The starting design was a 64-residue minibinder, modelled with its four strands, the loops around them and a helix facing a type III pantothenate kinase from an unclassified Candidatus Omnitrophota bacterium.

Target sequence: MLLAIDIGNTSIHNGIFDKKILKRVFRIPTYSDDLAGDYEAKLKPYLKVIDSVIVTSVVPVALKNVEKAIKKTINRNCIVVGRDVDSGVKNLYKNPGQVGSDRLVNARAAYELYGGACIVVDFGTAITIDIVNEKRQYIGGVIAPGPGISLWALYEKTALLPKVIIKKPKGILGKETKESMLIGIVYGFSSLCDGIVYKLKRRYSRNAKVIVTGGFSKLIGPYCESIDKIDPELTLKGLAIIANSNPVDGCGLVKI

Starting binder: MIKYERGMTIKFKGDNYIVVILELDGKTLALVNDDDDAPIAMEKIKPGTSKEKAKKIAREMLKQ

A model of the two together, with the target as the first chain:
């Protein structure tokens, strides 16, 4: 079985795959005091059946700590996308190194699962909107501040606005300040997505499938009018696709 | 620049949350839903806030 690991800034998203089938998903704090203990507890039913590990990371220090924890718990080396294996997406960005491997993994997954040309909208710490074309090429993207950072800025930089926990709004017009802020975030970012996707489709990819993922995808995605699919596990599925396209040589190392 | 320092898990009313201590214009606690890798709330905290105190702050944030 394959362990796919998506190392984020706040949490590590893990998926256990039997070929193409996602069997289990779990999260661990990225900066946990005991990563090896956390992995031992979470992997316990699968310790003897995991034969390969594939990883994407935006956090170099956390990658080193996860590699140590995985070696300690299941005695496997991690295959790192962008270091040990290519995403299989040709990166046409002006400076290709500026695009995190997670965005290329998402682009690969969207391309393979949803039929070629795609726009991937990731509602995370930042909002990213990325285009993969029909030739499996990453042609560029958009970055906006995410919902959490945006609410923090309102609270921190204004004297009158209260703290708000991001959740489903009750309506579309607020009669209380907390509700007004919540509506502005949820309907605001869904409208931002729709507006940007509309413009990108007209200029770059008229027939692209629009795939929504990321930390707020379940909350904000249903309010979007221009999307084709909400797939919260897109990154993990992309890692599995990349691993299955690059068979290991029997020691948990990718050949090529 | 955001510096992530420490992460821990809490349970509140049957749901799991991740509590992150980071540096964002001062020491900050970020509350992350277990389903997602994105903060749902943030609060400034004192430097040197212990792991156990951070968990208490996170639970108070969730009661609101």
């Amino acid at each position: 079985m394959l362990l796919a690991i998506d190392i984020g800034n706040t949490s590590i998203h893990n998926g256990i795959f039997d070929k193409k089938i996602l069997k289990r998903v779990f999260r661990i704090p990225t900066y946990s005091d005991d990563l090896a203990g956390d992995y031992e507890a979470k992997l316990k039913p699968y310790l003897k059946v995991i034969d390969s590990v594939i990883v994407t990371s935006v956090v170099p220090v956390a990658l080193k700590n996860v590699e140590k924890a995985i070696k300690k718990t299941i005695n496997r080396n991690c295959i790192v996308v962008g270091r040990d294996v290519d995403s299989g997406v040709k990166n046409l960005y002006k400076n290709p190194g500026q695009v995190g491997s997670d965005r290329l993994v998402n682009a690969r997954a969207a391309y393979e699962l949803y039929g070629g040309a795609c726009i991937v909208v990731d509602f995370g710490t930042a909002i990213t909107i990325d285009i993969v074309n029909e030739k499996r090429q990453y042609i560029g993207g958009v970055i906006a501040p995410g919902p959490g950072i945006s609410l923090w800025a309102l609270y921190e930089k204004t004297a009158l606005l209260p703290k708000v926990i991001i959740k489903k709004p009750k309506g579309i017009l607020g009669k209380e300040t907390k509700e007004s802020m919540l509506i502005g975030i949820v309907y605001g970012f869904s409208s931002l997505c729709d507006g940007i996707v509309y413009k990108l489709k007209r200029r770059y990819s008229r027939n692209a499938k629009v795939i929504v993922t990321g930390g707020f995808s379940k909350l904000i995605g249903p309010y979007c009018e221009s999307i084709d699919k909400i797939d919260p596990e897109l990154t993990l599925k992309g890692l599995a696709i990349i691993a299955n396209s690059n068979p290991v040589d029997g020691c948990g190392l990718v050949k090529i | 620049m955001i510096k992530y320092e420490r992460g821990m898990t809490i349970k509140f009313k049957g749901d799991n949350y991740i509590v992150v201590i980071l540096e964002l214009d001062g020491k900050t606690l970020a509350l992350v839903n277990d389903d997602d890798d994105a903060p749902i709330a943030m609060e400034k905290i004192k430097p040197g806030t212990s792991k156990e105190k951070a968990k208490k702050i996170a639970r108070e944030m969730l009661k609101q």

All the structures and binding outcomes here were computed, and none was measured in a lab.

On one side of the interface, binder Tyr4, Ile18, Val20 and Asp37 gathered around target Asn9, Thr10, Ser11, Pro29 and Tyr31, while binder Arg6 and Lys51 paired with target Asp33. On the other, binder Leu24 and Met42 rested against target Trp152, and binder Ile40 against target Ile165 and Phe216. Backbone hydrogen bonds tied binder Gly7 to target Tyr31 and binder Ile40 to target Ile166. Each variant was built on the best design so far, the incumbent, and compared with it. Substitutions always refer to the binder.

In the Leu24→Arg + Asp37→Thr variant, predicted recognition of the target was poorer than in the incumbent. Leu24, on the binder's second strand, had offered target Trp152 a nonpolar surface, and loop residue Asp37 had hydrogen-bonded to target Thr10 and Ser11. The variant could not be placed reliably. Adding charge at the first site or removing the carboxylate at the second could each have been responsible.

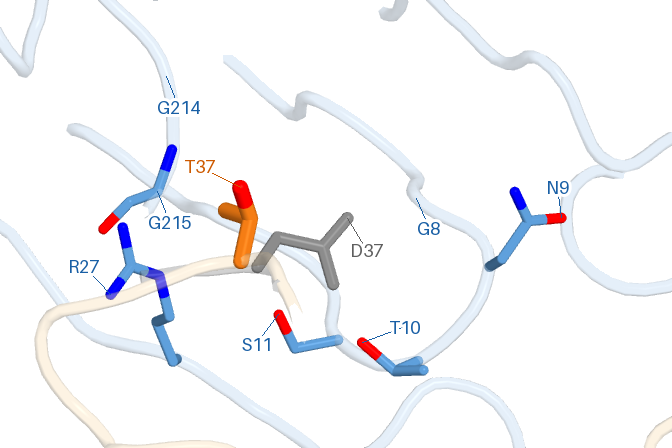
Asp37→Thr near target Thr10, Ser11 and Arg27, with the old side chain in gray, the new one in orange and target residues in blue. Dashes in these pictures mark polar contacts in a single prediction; the description keeps to bonds found in a majority of the models.

Within the binder, the Tyr4→Leu change decreased predicted affinity. The tyrosine, on the first strand, had lain against target Asn9, Thr10 and Tyr31. No dependable arrangement emerged with leucine, but the result suggests that hydrophobicity alone was not enough, and that these target loops suited a broad, flat ring.

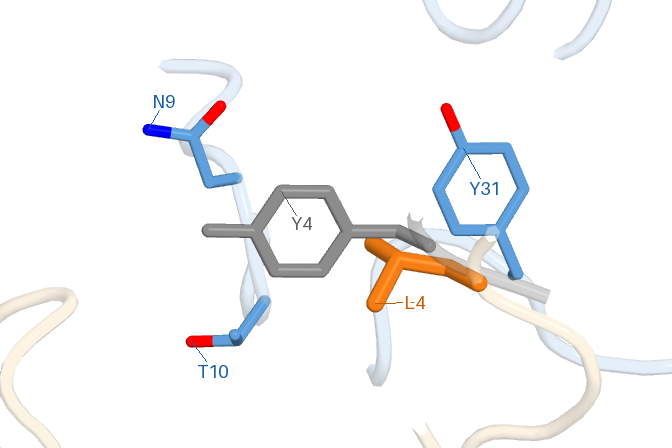
Tyr4→Leu beside target Asn9, Thr10 and Tyr31.

As a variant of the incumbent, Lys51→Asn was predicted to be about equally effective. The lysine had reached from the binder's helix to form a salt bridge with target Asp33, which the shorter, neutral asparagine only grazed. Binder Arg6 lost its bridge to the same aspartate, so neither ion pair appeared to contribute much.

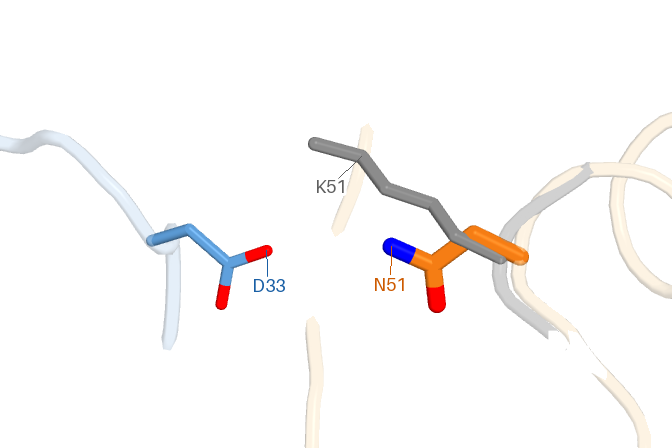
Lys51→Asn beside target Asp33.

When the binder took on Tyr4→Gln + Asp36→Lys, the computed result was a loss in binding. The pair removed the ring that met target Asn9, Thr10 and Tyr31, and reversed the charge of a loop residue next to target Gly215. The new geometry was uncertain. Losing the ring may have sufficed, though a lysine could also have been unwelcome near target Arg27 and Lys218.

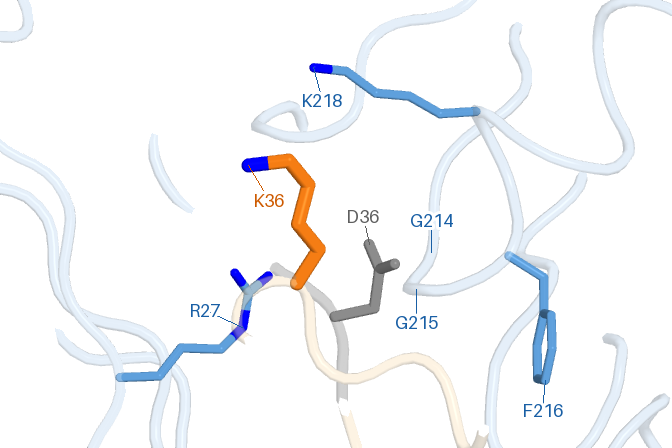
Asp36→Lys with target Arg27, Gly215, Phe216 and Lys218.

With Ile40→Phe + Met61→Ile swapped in, the binder ended up with about the same predicted binding as the incumbent. On the fourth strand, phenylalanine kept the contact with target Ile165 but gave up Phe216 and the backbone bond to Ile166. Helix position 61 only brushed target Ile165 either way. New contacts may have compensated, since binder Asn33, Asp36 and Pro39 engaged target Thr10, Lys218 and Phe216, respectively. Neither substitution was kept.

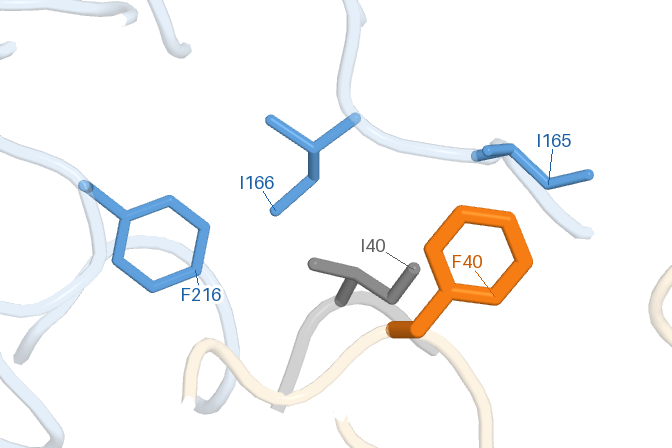
Ile40→Phe with target Ile165, Ile166 and Phe216.

Once Ile18→Thr + Leu24→Asp was made, the modelled interaction was severely undermined. Both second-strand residues had supplied nonpolar contact, Ile18 to target Ser11 and Pro29, and Leu24 to target Trp152. No trustworthy complex was obtained. Polar groups, especially carboxylates, are costly to pull out of water against proline or tryptophan, which is a plausible explanation, although the two effects could not be separated.

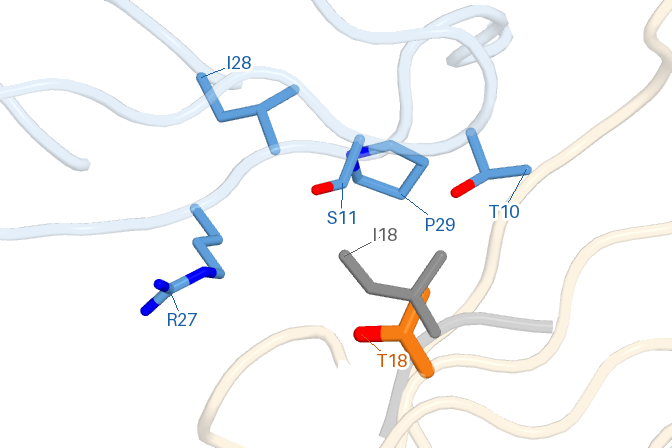
Ile18→Thr near target Ser11, Ile28 and Pro29.

In the Ile18→Val variant, computed recognition was poorer than in the incumbent. Valine retains the branching that suits a strand but is one carbon shorter. Its placement was unresolved, so I can only infer that the extra reach of isoleucine toward target Ser11 and Pro29 mattered.

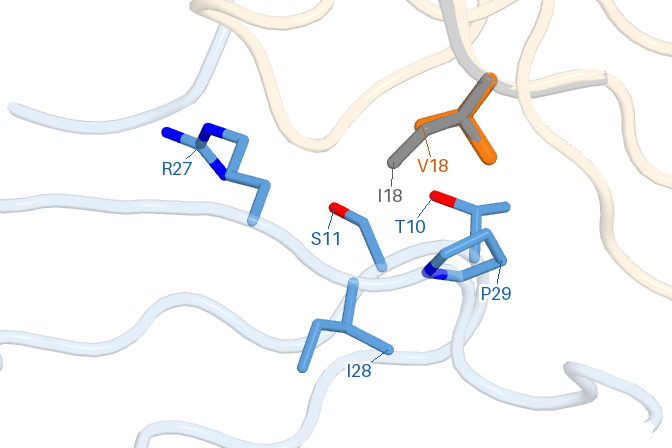
Ile18→Val with target Thr10, Ser11 and Pro29.

The Arg6→Ile + Gly7→Gln change greatly decreased the binder's predicted affinity. On the first strand, Arg6 had paired with target Asp33, and Gly7 had bonded backbone to backbone with target Tyr31. The new contacts could not be read with confidence. Because the Arg6 bridge had vanished harmlessly in the Lys51→Asn variant, I would suspect crowding from a side chain replacing glycine, but no variant isolated that.

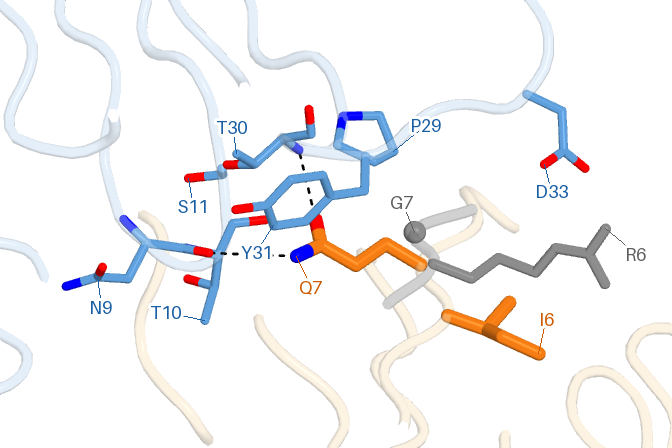
Arg6→Ile + Gly7→Gln near target Pro29, Tyr31 and Asp33.

As a variant of the incumbent, Asp37→Gln was an about equally effective binder in the prediction, and was not kept. Glutamine still hydrogen-bonded to target Ser11 and also leaned on Arg27, while the bonds to Thr10 and the Ser11 backbone disappeared. Elsewhere, binder Lys27 gained a salt bridge to target Glu156. A negative charge at position 37 thus seemed dispensable when another polar group could reach the serine.

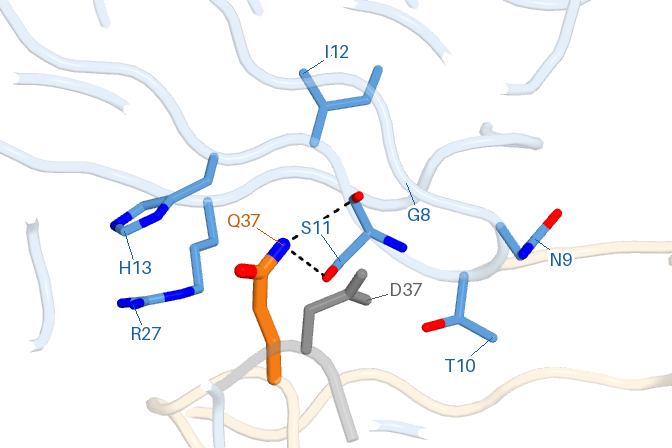
Asp37→Gln with target Thr10, Ser11 and Arg27.

Giving the binder Leu62→Tyr resulted in a predicted loss in binding. This helix residue had made only glancing contact with target Ile165, and the tyrosine variant had no well-defined position on the target. The contacts did not explain the loss.

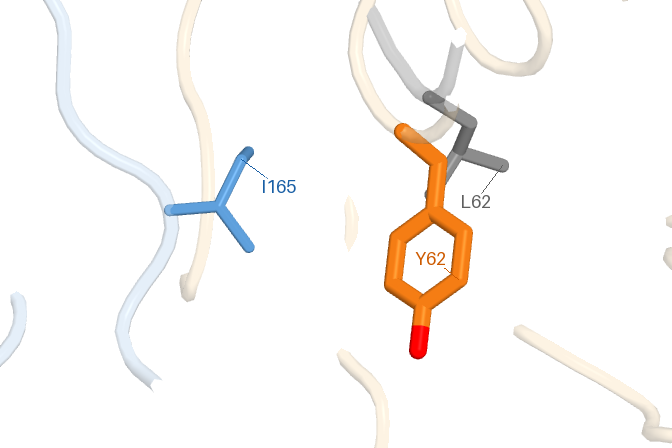
Leu62→Tyr near target Ile165.

Swapping in Tyr4→Gln + Ile40→Trp left a binder predicted to be weaker. The ring against target Asn9, Thr10 and Tyr31 was gone again, and a much bulkier residue replaced the isoleucine beside target Ile165 and Phe216. Tryptophan might have disturbed the backbone pairing there, but with no reliable structure, and Tyr4 already sensitive, it could not be singled out.

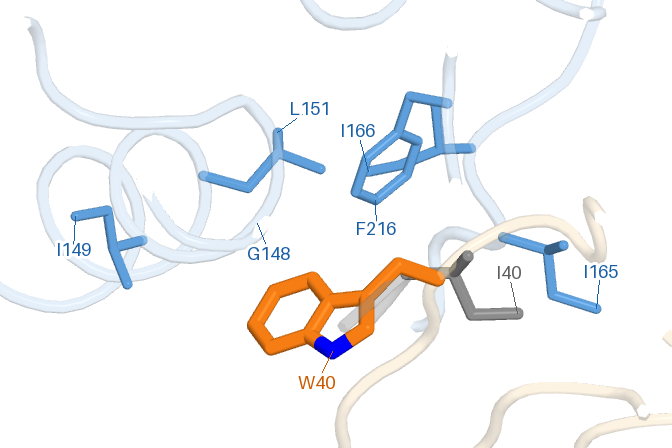
Ile40→Trp among target Ile149, Ile165, Ile166 and Phe216.

Once Glu43→Arg was made, the predicted interaction was greatly strengthened, and this variant became the incumbent. The fourth-strand glutamate had formed a salt bridge with target Lys163, whereas arginine made no lasting target contact. The gains lay elsewhere: binder Leu29 met target Trp152, binder Lys27 paired with target Glu156, and binder Asn33 hydrogen-bonded to target Thr10. Binder Thr28 left the tryptophan, and binder Asp25 lost both its like-charge approach to target Glu156 and its bridge to Lys157.

My reading is that the binder settled differently against the target helix. However, most of those shifts had also appeared in variants that tied, with the Leu29 contact the exception, so they explained the size of the gain only in part.

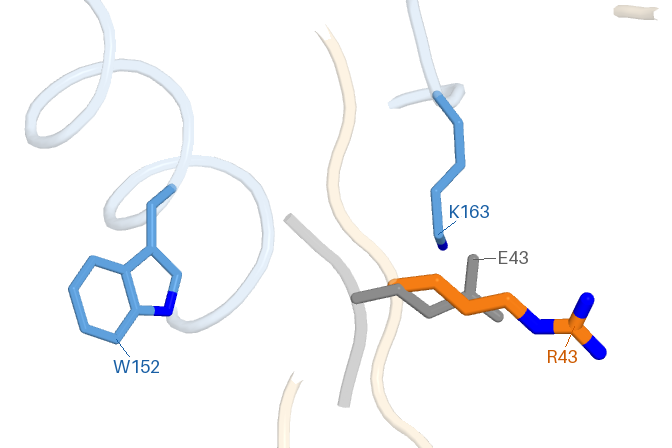
Glu43→Arg with target Trp152 and Lys163.

In the Leu31→Gln + Asp35→Glu variant, predicted recognition improved over the incumbent, and both substitutions were carried forward with Arg43. Third-strand position 31 went from no consistent contact to a faint one with target Thr10. Loop position 35 kept its hydrogen bond to target Arg27, made through the binder's backbone. These small differences did not reveal which substitution helped, or why.

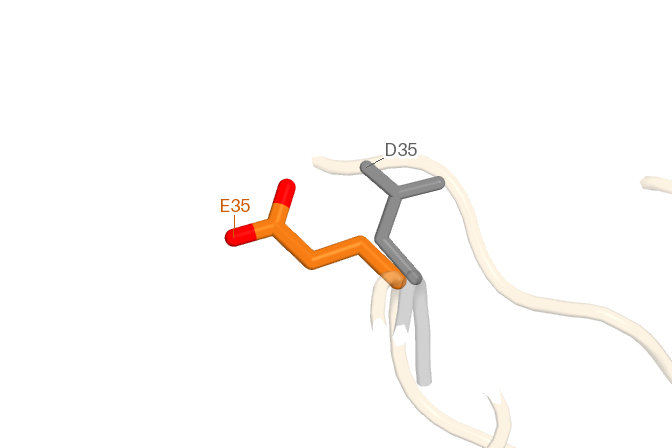
Asp35→Glu on the binder, with no target residue close enough to be drawn.

Within this updated binder, the Ile18→Val change again decreased computed affinity. Valine still touched target Pro29, as isoleucine had, but binder Asp36 lost its backbone hydrogen bond to target Arg27. The same outcome in two backgrounds suggested that filling this spot mattered more than merely touching the proline.

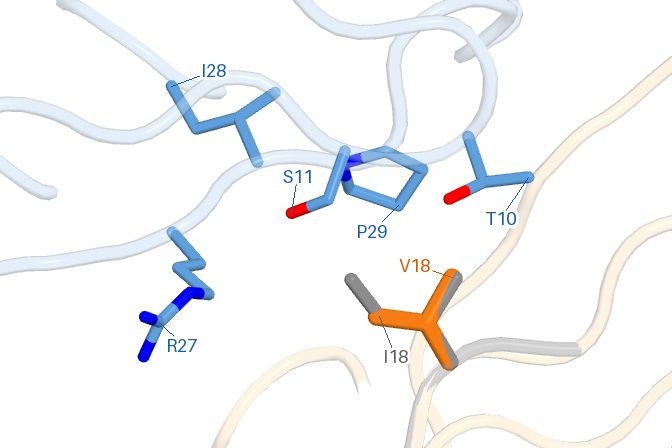
Ile18→Val beside target Arg27, Ile28 and Pro29.

As a variant of the incumbent, Glu5→Leu was predicted to be a stronger binder, and it took the incumbent's place. Both side chains only skimmed target Tyr31, so the contacts offered no explanation. Leucine might have suited the first strand better, or removing a negative charge might have helped on the side facing target Asp33.

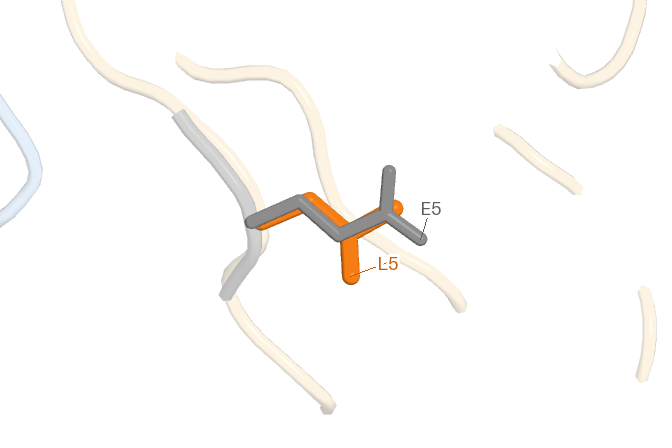
Glu5→Leu on the binder, with no target residue within drawing distance.

When the binder took on Tyr4→Gln + Arg6→Val, the result was a large predicted loss in binding. Glutamine still touched target Thr10 and Tyr31, and traded packing against Asn9 for a hydrogen bond to its backbone. Valine lost the salt bridge to target Asp33 and hardly reached Tyr31, while binder Asp37 stopped resting against target Ser11. The new hydrogen bond apparently could not make up for what the two substitutions removed.

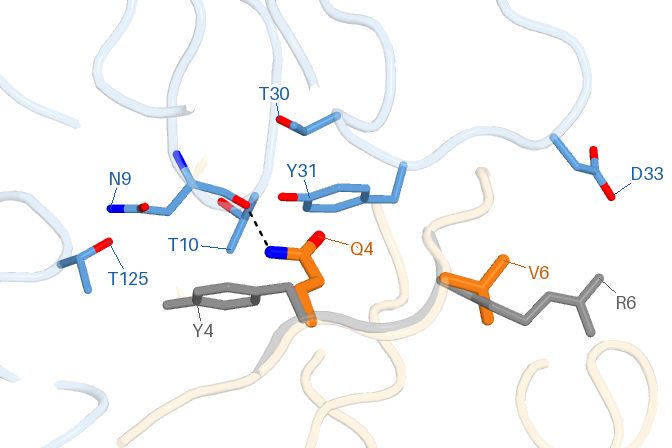
Tyr4→Gln + Arg6→Val with target Asn9, Thr10, Tyr31 and Asp33.

With Lys27→His swapped in, the design was expected to bind much like the incumbent, so lysine stayed. On the third strand, histidine replaced the salt bridge to target Glu156 with a hydrogen bond and added contact with Trp152, while binder Met42 picked up target Gly148. This looked like an even exchange of charge pairing for packing.

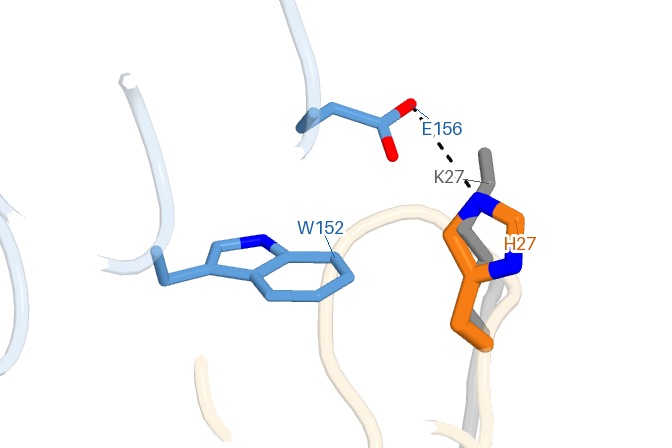
Lys27→His beside target Trp152 and Glu156.

The best design overall carried Glu5→Leu + Leu31→Gln + Asp35→Glu + Glu43→Arg. It was predicted to bind far better than the start, and its interface was modelled with confidence.

Final binder: MIKYLRGMTIKFKGDNYIVVILELDGKTLAQVNDEDDAPIAMRKIKPGTSKEKAKKIAREMLKQ

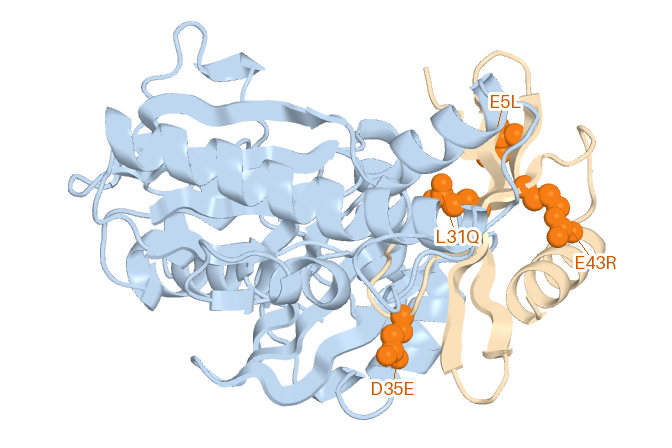
The whole final complex, with the target in pale blue, the binder in pale orange and the side chains that differ from the start as orange spheres.

For this target, the predictions favored an aromatic tyrosine at binder position 4 against target Asn9, Thr10 and Tyr31, and isoleucine at 18 against target Pro29. Single substitutions supported both. Glycine at 7, arginine at 6 and leucine at 24 also looked worth keeping, although they were changed only in pairs. In the best model, binder Leu24, Leu29 and Met42 gave target Trp152 nonpolar company, binder Ala38 and Pro39 covered target Phe216, and the backbones of binder Gly7 and Ile40 bonded to those of target Tyr31 and Ile166.

The polar contacts were more forgiving. Aspartate or glutamine served at binder position 37 beside target Ser11, lysine or histidine served at 27 beside target Glu156, and position 51 did not need a charge. The predictions also preferred arginine over glutamate at 43, leucine at 5, and Gln31 together with Glu35, even though those side chains made little direct contact. They disfavored shortening Ile18, replacing the Tyr4 ring, putting tyrosine at 62, and the combinations that placed a charge at 24 or a side chain at 7. Nor did they reward keeping a salt bridge for its own sake, since the largest predicted gain came with the loss of the one to target Lys163.